Reshaping a minibinder for an Aphanomyces Longin domain protein

The starting design is a 64-residue minibinder that pairs its second strand with a strand of its target, the CCZ1/INTU/HSP4 first Longin domain-containing protein from Aphanomyces. Its first two helices lean against a largely nonpolar face of a target helix.

Target sequence: MDTVSVMLCCLGCRRQSRRTSVLHAHFDGIDAVYPGTVFVCLIDSRDEIVAQKASIDSTSVHLLRPDELPNVISTLRRSVALFAGTLLQYDTTVQPRPNHVVHIKGERHLFSSYGLPDHHVLAFYTVMSSDALASWDCAAADVRLESILLDLSRLLSPT

Starting binder: MKKKLKYYTKEEIFKMLAGSKDPDAQELTELLKKYLKIFAGTDDEEEVEKKNIYIYMALEVLEN

The two are predicted to dock like this:
Amino acid sequence: MDTVSVMLCCLGCRRQSRRTSVLHAHFDGIDAVYPGTVFVCLIDSRDEIVAQKASIDSTSVHLLRPDELPNVISTLRRSVALFAGTLLQYDTTVQPRPNHVVHIKGERHLFSSYGLPDHHVLAFYTVMSSDALASWDCAAADVRLESILLDLSRLLSPT
Amino acid sequence: MKKKLKYYTKEEIFKMLAGSKDPDAQELTELLKKYLKIFAGTDDEEEVEKKNIYIYMALEVLEN
């Protein structure tokens, strides 16, 4: 391996490390908006996990493993596109490009998925009681998460 | 103009799609059912219904 090849490998490692470091820095902020967050990941345009952080103590048998998330996210992108295309026939205020904000409330967990620039997705799981899920205000949480989404968006936008 | 998110529940989405012969609407219906099964952890439709899995999708709209 020559010197140039070693330097290019090191630059690639630093880019991967930067996305991981930024995600890790925001984990506590996500948990503050979504108390009980147990797993956070960033998925790229190829549906590959490029950064992740987990709490050690996930106890839910219904949580998806990290290796299952790319397929779920790929089909969620398809679902949002299909829904936007269908809804445009009925509601002219809807934007033609897909906007990816999806929340799925299970029995004891909340799965949240947010679209980001360059076709990235922020996805995470939060363990919540049934009472907390029943009263959870997804729209208010989206607003509270805005600063984190903006920081991630700046990282992912080239200019 | 301001961007705004408009939220749709699975019940609202299924109601819009009900009885449609449009292949895209039929595909969306099947994808949503798949998510309910994945997040319920079972393919048994009676058990999926008992677990009360809720889906919220949001789309960006233009606000006047």

The strand pairing runs along target V101, H103 and K105, while the helical face includes target L76, L82, F83 and L87. Every structure here is a computational estimate, as is every gain, loss or tie; none is measured. Each candidate changes binder residues in the baseline, the best design so far.

1. Q: Binder F39 nestles against target L64, I104 and F111. What is the predicted binding consequence of F39→W? A: Decline. Tryptophan keeps those neighbours, reaches target Y125 and hydrogen-bonds to target H109. Farther along the helix, however, binder D24 and E27 leave target L82, so the larger ring may shift how the helix sits.

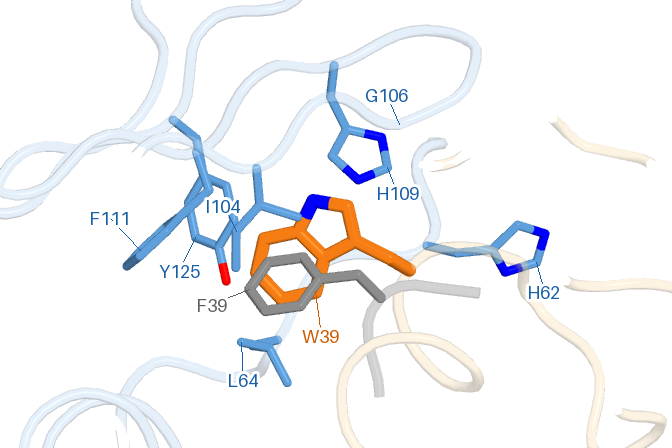
F39→W near target L64, I104, H109 and F111, with the old side chain gray, the new one orange and target residues blue. Here and below, any dashes link polar atoms that lie close in one sampled model; the description keeps to bonds found in a majority of the models.

2. Q: Binder K6 forms a salt bridge with target D91, and binder N52 grazes target K105. Is K6→Q/N52→L predicted to weaken or strengthen the grip? A: Weaken it. Neither new residue holds a steady contact. Losing the charge pair is a plausible cause, though the new leucine in the loop may share the blame.

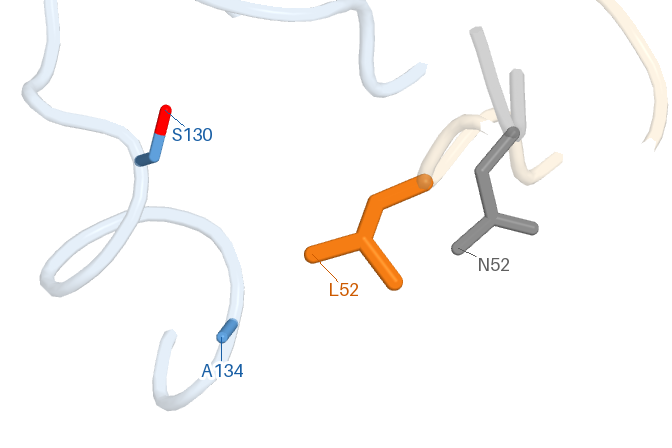
N52→L, shown with target S130 and A134.

3. Q: Binder L17 brushes target T86, while binder Y56 pairs backbones with target H103 and rests against K105. Is L17→N/Y56→H bad news for predicted binding? A: Yes, very bad news. N17 still brushes T86, and H56 keeps the pairing but loses K105. Binder Y35 also loses its hydrogen bond to target T75. Tyrosine's larger ring may help seat the strand, but neither change is tested alone.

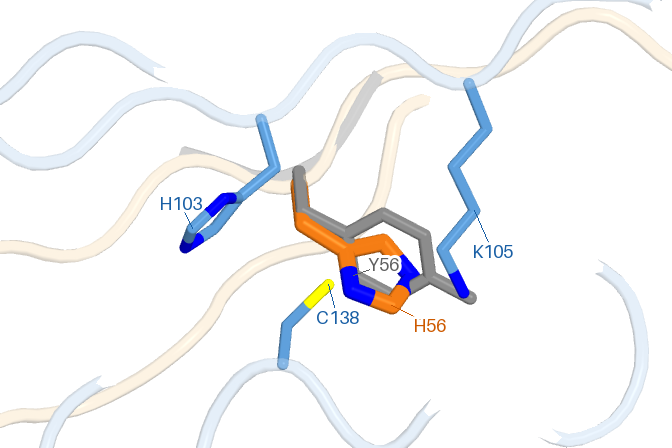
Y56→H beside target H103, K105 and C138.

4. Q: Binder A40 has no steady contact, whereas binder L59 sits against target F83, A84 and L87. How does A40→S/L59→R change predicted affinity? A: It probably lowers it greatly. S40 only skims target E107. R59 leaves the nonpolar patch for target V94, and binder L62 loses its backbone pairing with target T93. Long, positively charged arginine may fit this patch poorly and unsettle the strand's end.

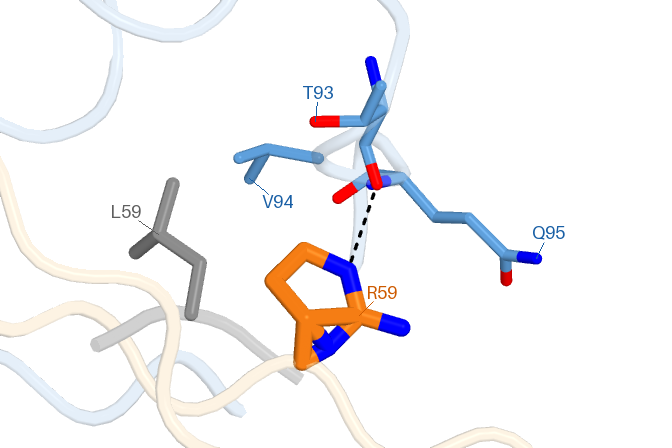
L59→R near target T93, V94 and Q95, with the old binder laid onto the new pose.

5. Q: Binder L17 lightly touches target T86, and binder M57 meets target F83 and V102. Does L17→N/M57→I make a better predicted binder? A: Yes, and both changes enter the baseline. N17 remains peripheral, while I57 leans on F83. The contacts show no obvious gain, but branched isoleucine favors strands and may steady this one. Since L17→N is tolerated here, Y56→H becomes the likelier culprit in candidate 3.

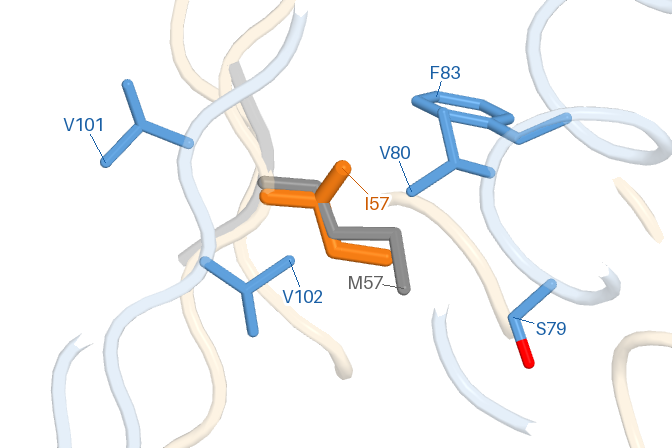
M57→I among target S79, V80, F83, V101 and V102.

6. Q: Binder E27 forms a salt bridge with target R78 and touches L82; binder K34 grazes target T75. What verdict describes the modelled effect of E27→R/K34→R on binding? A: Decline. R27 still meets L82 and R34 still grazes T75, but the salt bridge is gone. Placing a positive charge beside R78 probably trades attraction for repulsion.

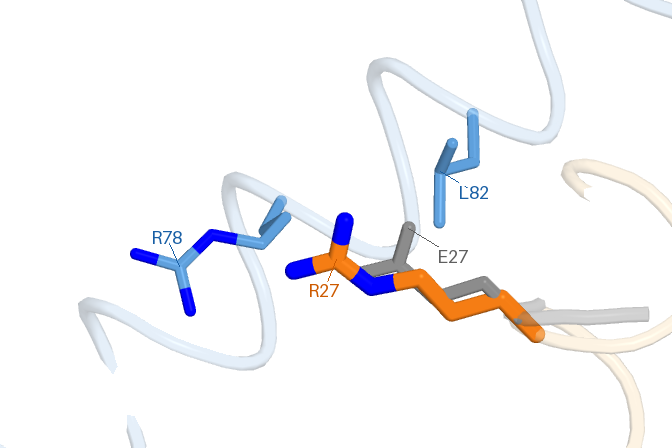
E27→R beside target R78 and L82.

7. Q: Binder I55 lies against target I104, and binder E60 touches and pairs backbones with target N99. Could you advise whether I55→T/E60→N weakens or strengthens the predicted grip? A: It weakens it. T55 only skims the target strand. N60 still touches N99 but pairs with target R97, and the salt bridge to target D91 disappears. Poorer nonpolar contact and shifted pairing could each contribute.

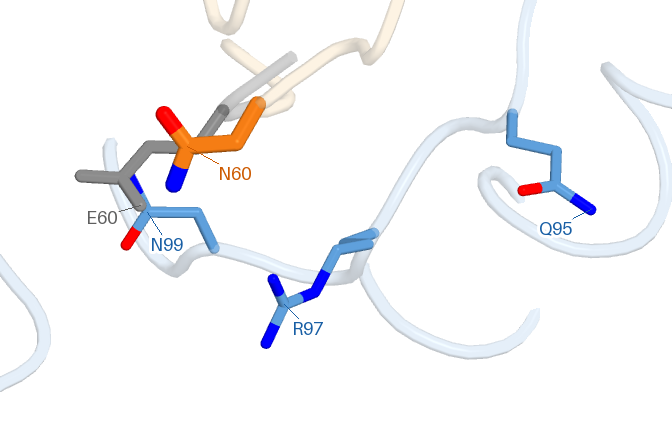
E60→N with target Q95, R97 and N99.

8. Q: Binder I53, in a loop, rests on target G106. May I ask whether I53→Y is bad news for computed binding? A: Yes, it is. Tyrosine keeps G106 and adds target H109, but binder K51 loses target E107. The ring may displace the neighbouring structure; as with F39→W, reaching more of the target need not help.

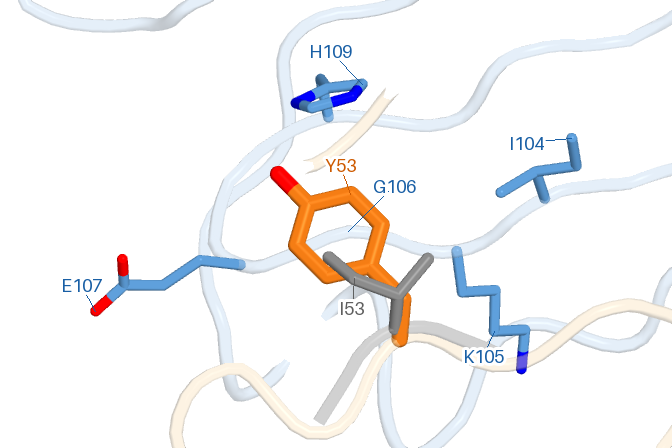
I53→Y near target G106, E107 and H109.

9. Q: Binder D24 touches target L82, and binder V61 lies against target T93 and V94. How is D24→V/V61→N expected to change affinity? A: It probably leaves it unchanged, and the baseline stays. V24 keeps L82, N61 has no lasting contact, and binder Y7 gains target V101 and H103. Gains and losses may cancel, so neither change is necessarily neutral alone.

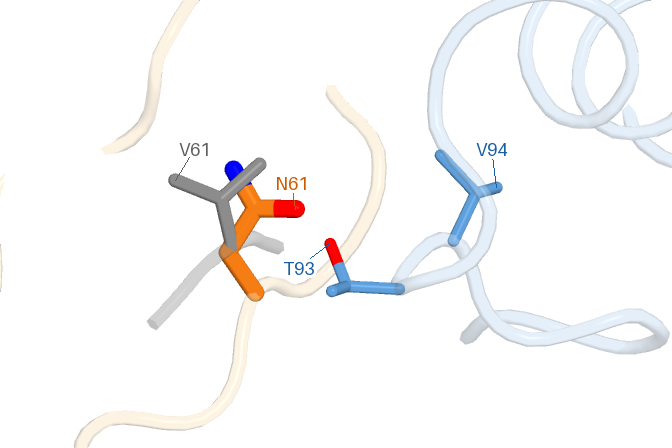
V61→N beside target T93 and V94.

10. Q: Binder Y54 pairs backbones with target K105 and also lies against it. Does Y54→Q improve predicted binding? A: Yes, and it joins the baseline. Glutamine retains only the backbone pairing. Elsewhere some contacts lapse, but binder Y7, Y35 and Y56 gain target C138, I104 and W136, respectively. A flexible polar side chain in place of the ring may let the surrounding interface settle better.

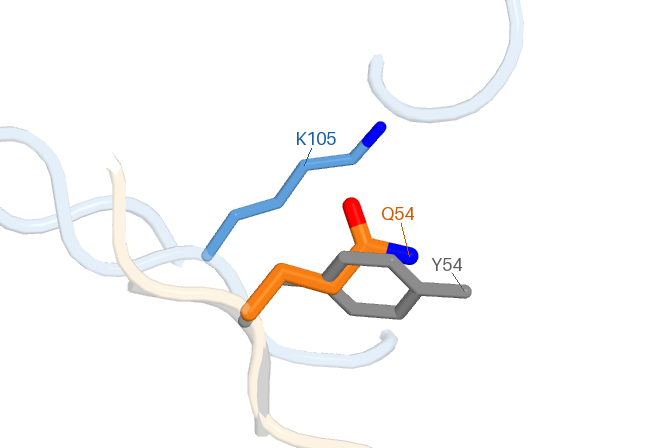
Y54→Q beside target K105.

11. Q: Binder Q54 now holds target K105 through the backbone alone. What is the computed binding consequence of Q54→K? A: None. Lysine keeps the pairing and restores side contact with K105, to no clear benefit, so Q54 stays. This position seems to accept either flexible polar residue, with the backbone doing the main work.

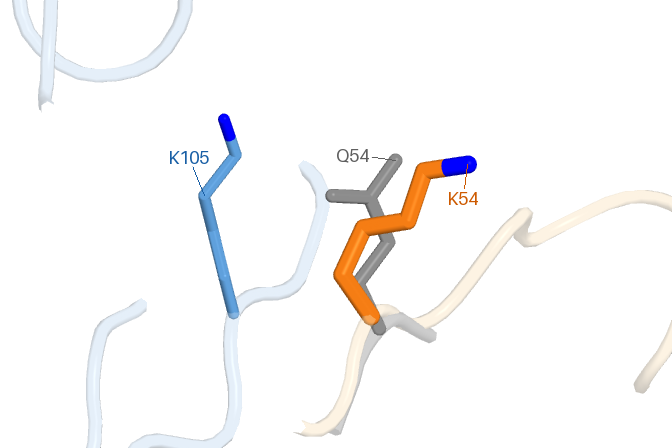
Q54→K beside target K105.

12. Q: Binder Y7 hydrogen-bonds to target H103 and D142 and touches C138. Does Y7→W weaken or strengthen the modelled grip? A: Neither, it is essentially unchanged, and Y7 stays. Tryptophan gives up those hydrogen bonds and lies against target V101 and H103. Its broader ring may make up for the lost polar contacts.

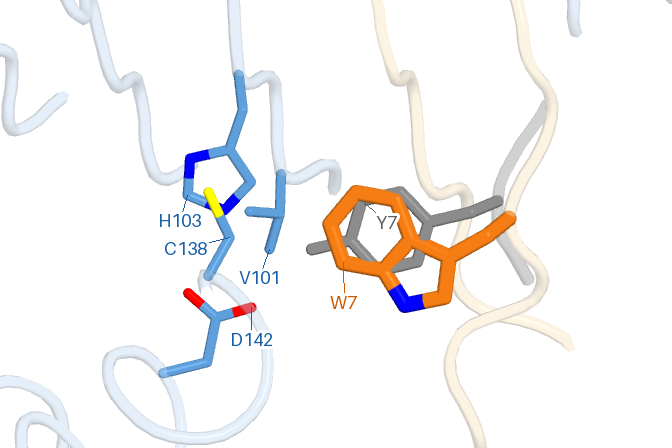
Y7→W among target V101, H103, C138 and D142.

13. Q: Binder E27 pairs its charge with target R78 and touches L82, while binder I57 meets target F83 and V102 in this baseline. Is E27→W/I57→A bad news for predicted binding? A: Yes, the drop is large. W27 finds no steady partner, and A57 merely brushes target V101. Both the missing salt bridge and the gap left beside F83 probably matter, in unknown proportions.

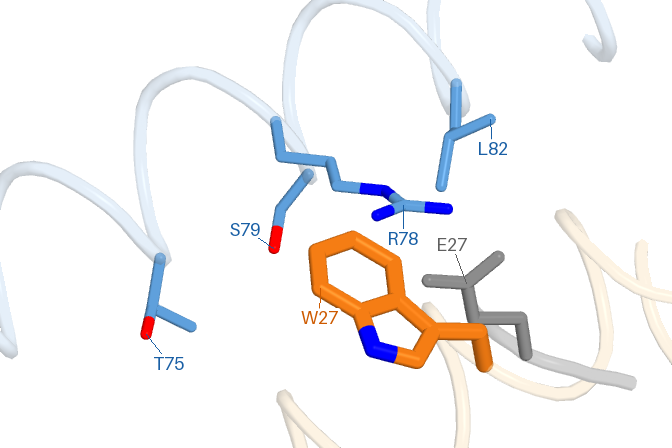
E27→W near target T75, R78, S79 and L82.

14. Q: Binder I57 contacts target F83 and V102, and binder L59 contacts target F83, A84 and P98. How does I57→L/L59→E change computed affinity? A: Probably very little, and neither change is kept. L57 retains F83. E59 lies along target F83, L87, V94 and P96 and hydrogen-bonds to the backbone of R97. Unlike arginine, glutamate apparently keeps its carbon stem on the patch while finding a partner for its tip.

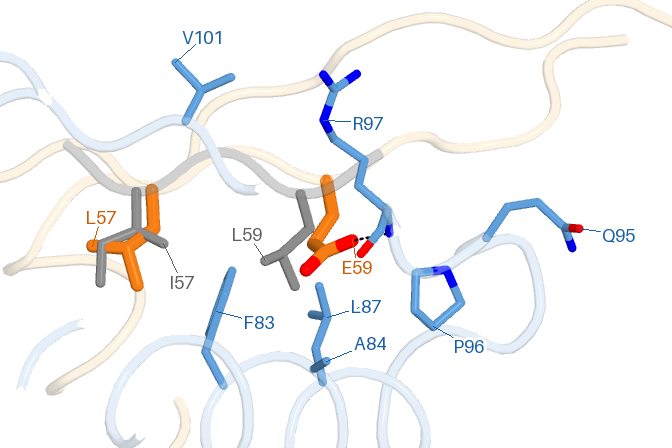
I57→L/L59→E near target F83, L87, P96 and R97.

15. Q: Binder Y35 hydrogen-bonds to the backbone of target V72, T75 and L76 and leans on T75, L76 and I104. Binder A58 pairs backbones with target V101. Does Y35→L/A58→G make a better predicted binder? A: Yes, and both changes are carried forward. L35 keeps T75 and L76, G58 keeps the pairing, and binder K34 gains hydrogen bonds to target N71 and T75. Smaller residues may allow a snugger fit, though neither can be credited alone.

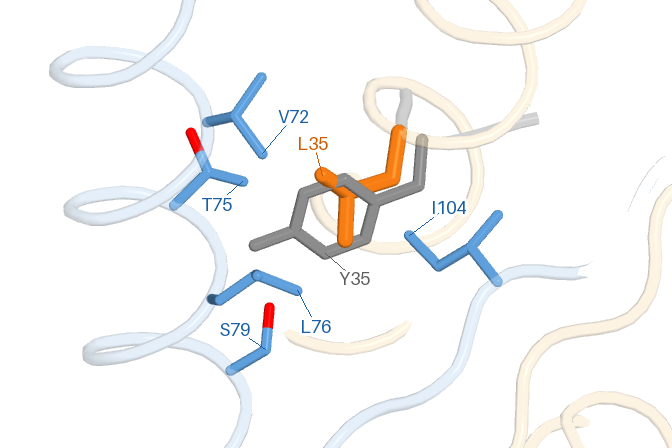
Y35→L among target V72, T75, L76 and I104.

16. Q: Binder E27 has its salt bridge to target R78, and binder L28 sits among target S79, L82 and F83. Which word sums up the expected binding effect of E27→Q/L28→K? A: Decline. Both new residues touch L82, and K28 hydrogen-bonds to target T86, but the salt bridge breaks and binder positions 28 and 57 lose F83. The new hydrogen bond apparently cannot repay those losses.

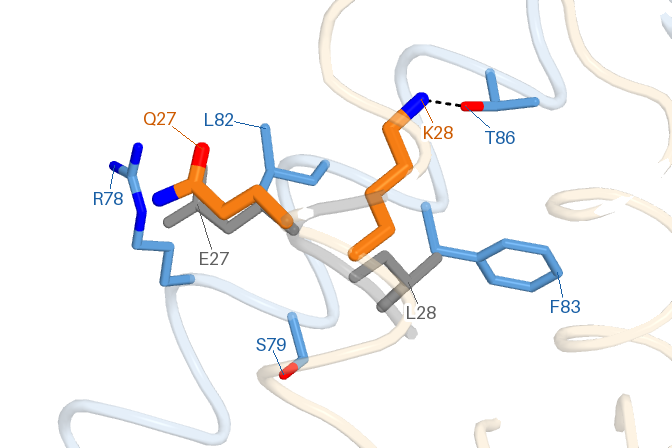
E27→Q/L28→K near target R78, L82, F83 and T86.

17. Q: Binder M16 rests against target F83, and binder K50 skims target E107. Would M16→Y/K50→N be bad news for modelled binding? A: Neither good nor bad, so the baseline stands. Y16 meets target L87 instead, and N50 still skims E107. Binder D22 gains a hydrogen bond to target Q89 while binder K6 loses its salt bridge, perhaps an even trade.

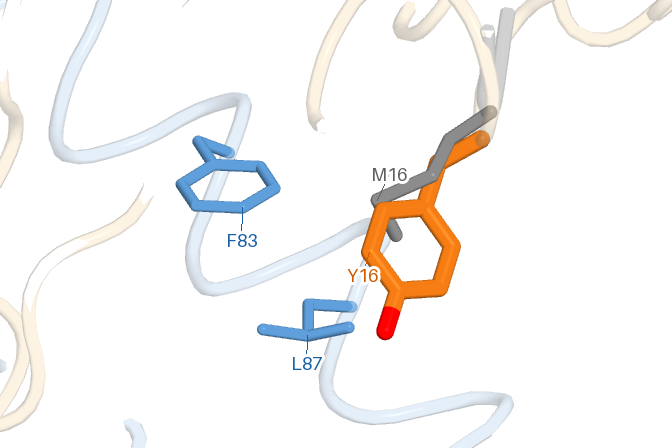
M16→Y beside target F83 and L87.

The best design is candidate 15, which carries L17→N/Y35→L/Y54→Q/M57→I/A58→G. It is predicted to bind far better than the start, and its interface is modelled with confidence.

Final binder: MKKKLKYYTKEEIFKMNAGSKDPDAQELTELLKKLLKIFAGTDDEEEVEKKNIQIYIGLEVLEN

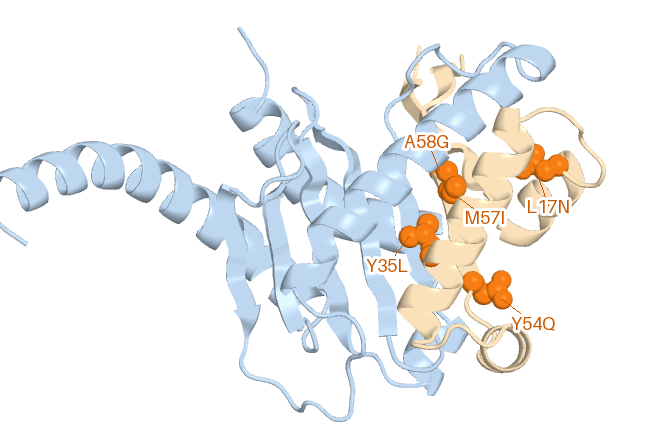
The final complex, with the target pale blue, the binder pale orange and side chains that differ from the start as orange spheres.

For this target, the predictions favor a binder strand whose positions 54, 56, 58, 60 and 62 pair backbones with target K105, H103, V101, N99 and T93. Along it, they favor a flexible polar residue at 54, and the best design has tyrosine at 56, glycine at 58 and substantial nonpolar side chains at 55 and 57, facing target I104 and F83. Binder position 59 appears to need to stay against F83, as leucine does and glutamate can.

On the binder's second helix, the favored arrangement is glutamate at 27 opposite target R78, leucines at 28, 31 and 35 along the target helix, lysine at 34 for hydrogen bonds, and phenylalanine at 39. Binder position 7 accepts tyrosine or tryptophan.

The predictions argue against bulkier aromatic residues at binder positions 39 and 53. Less certainly, because these changes come in pairs, they also discourage removing the negative charge at 27, or placing lysine at 28, threonine at 55, histidine at 56, alanine at 57 or arginine at 59.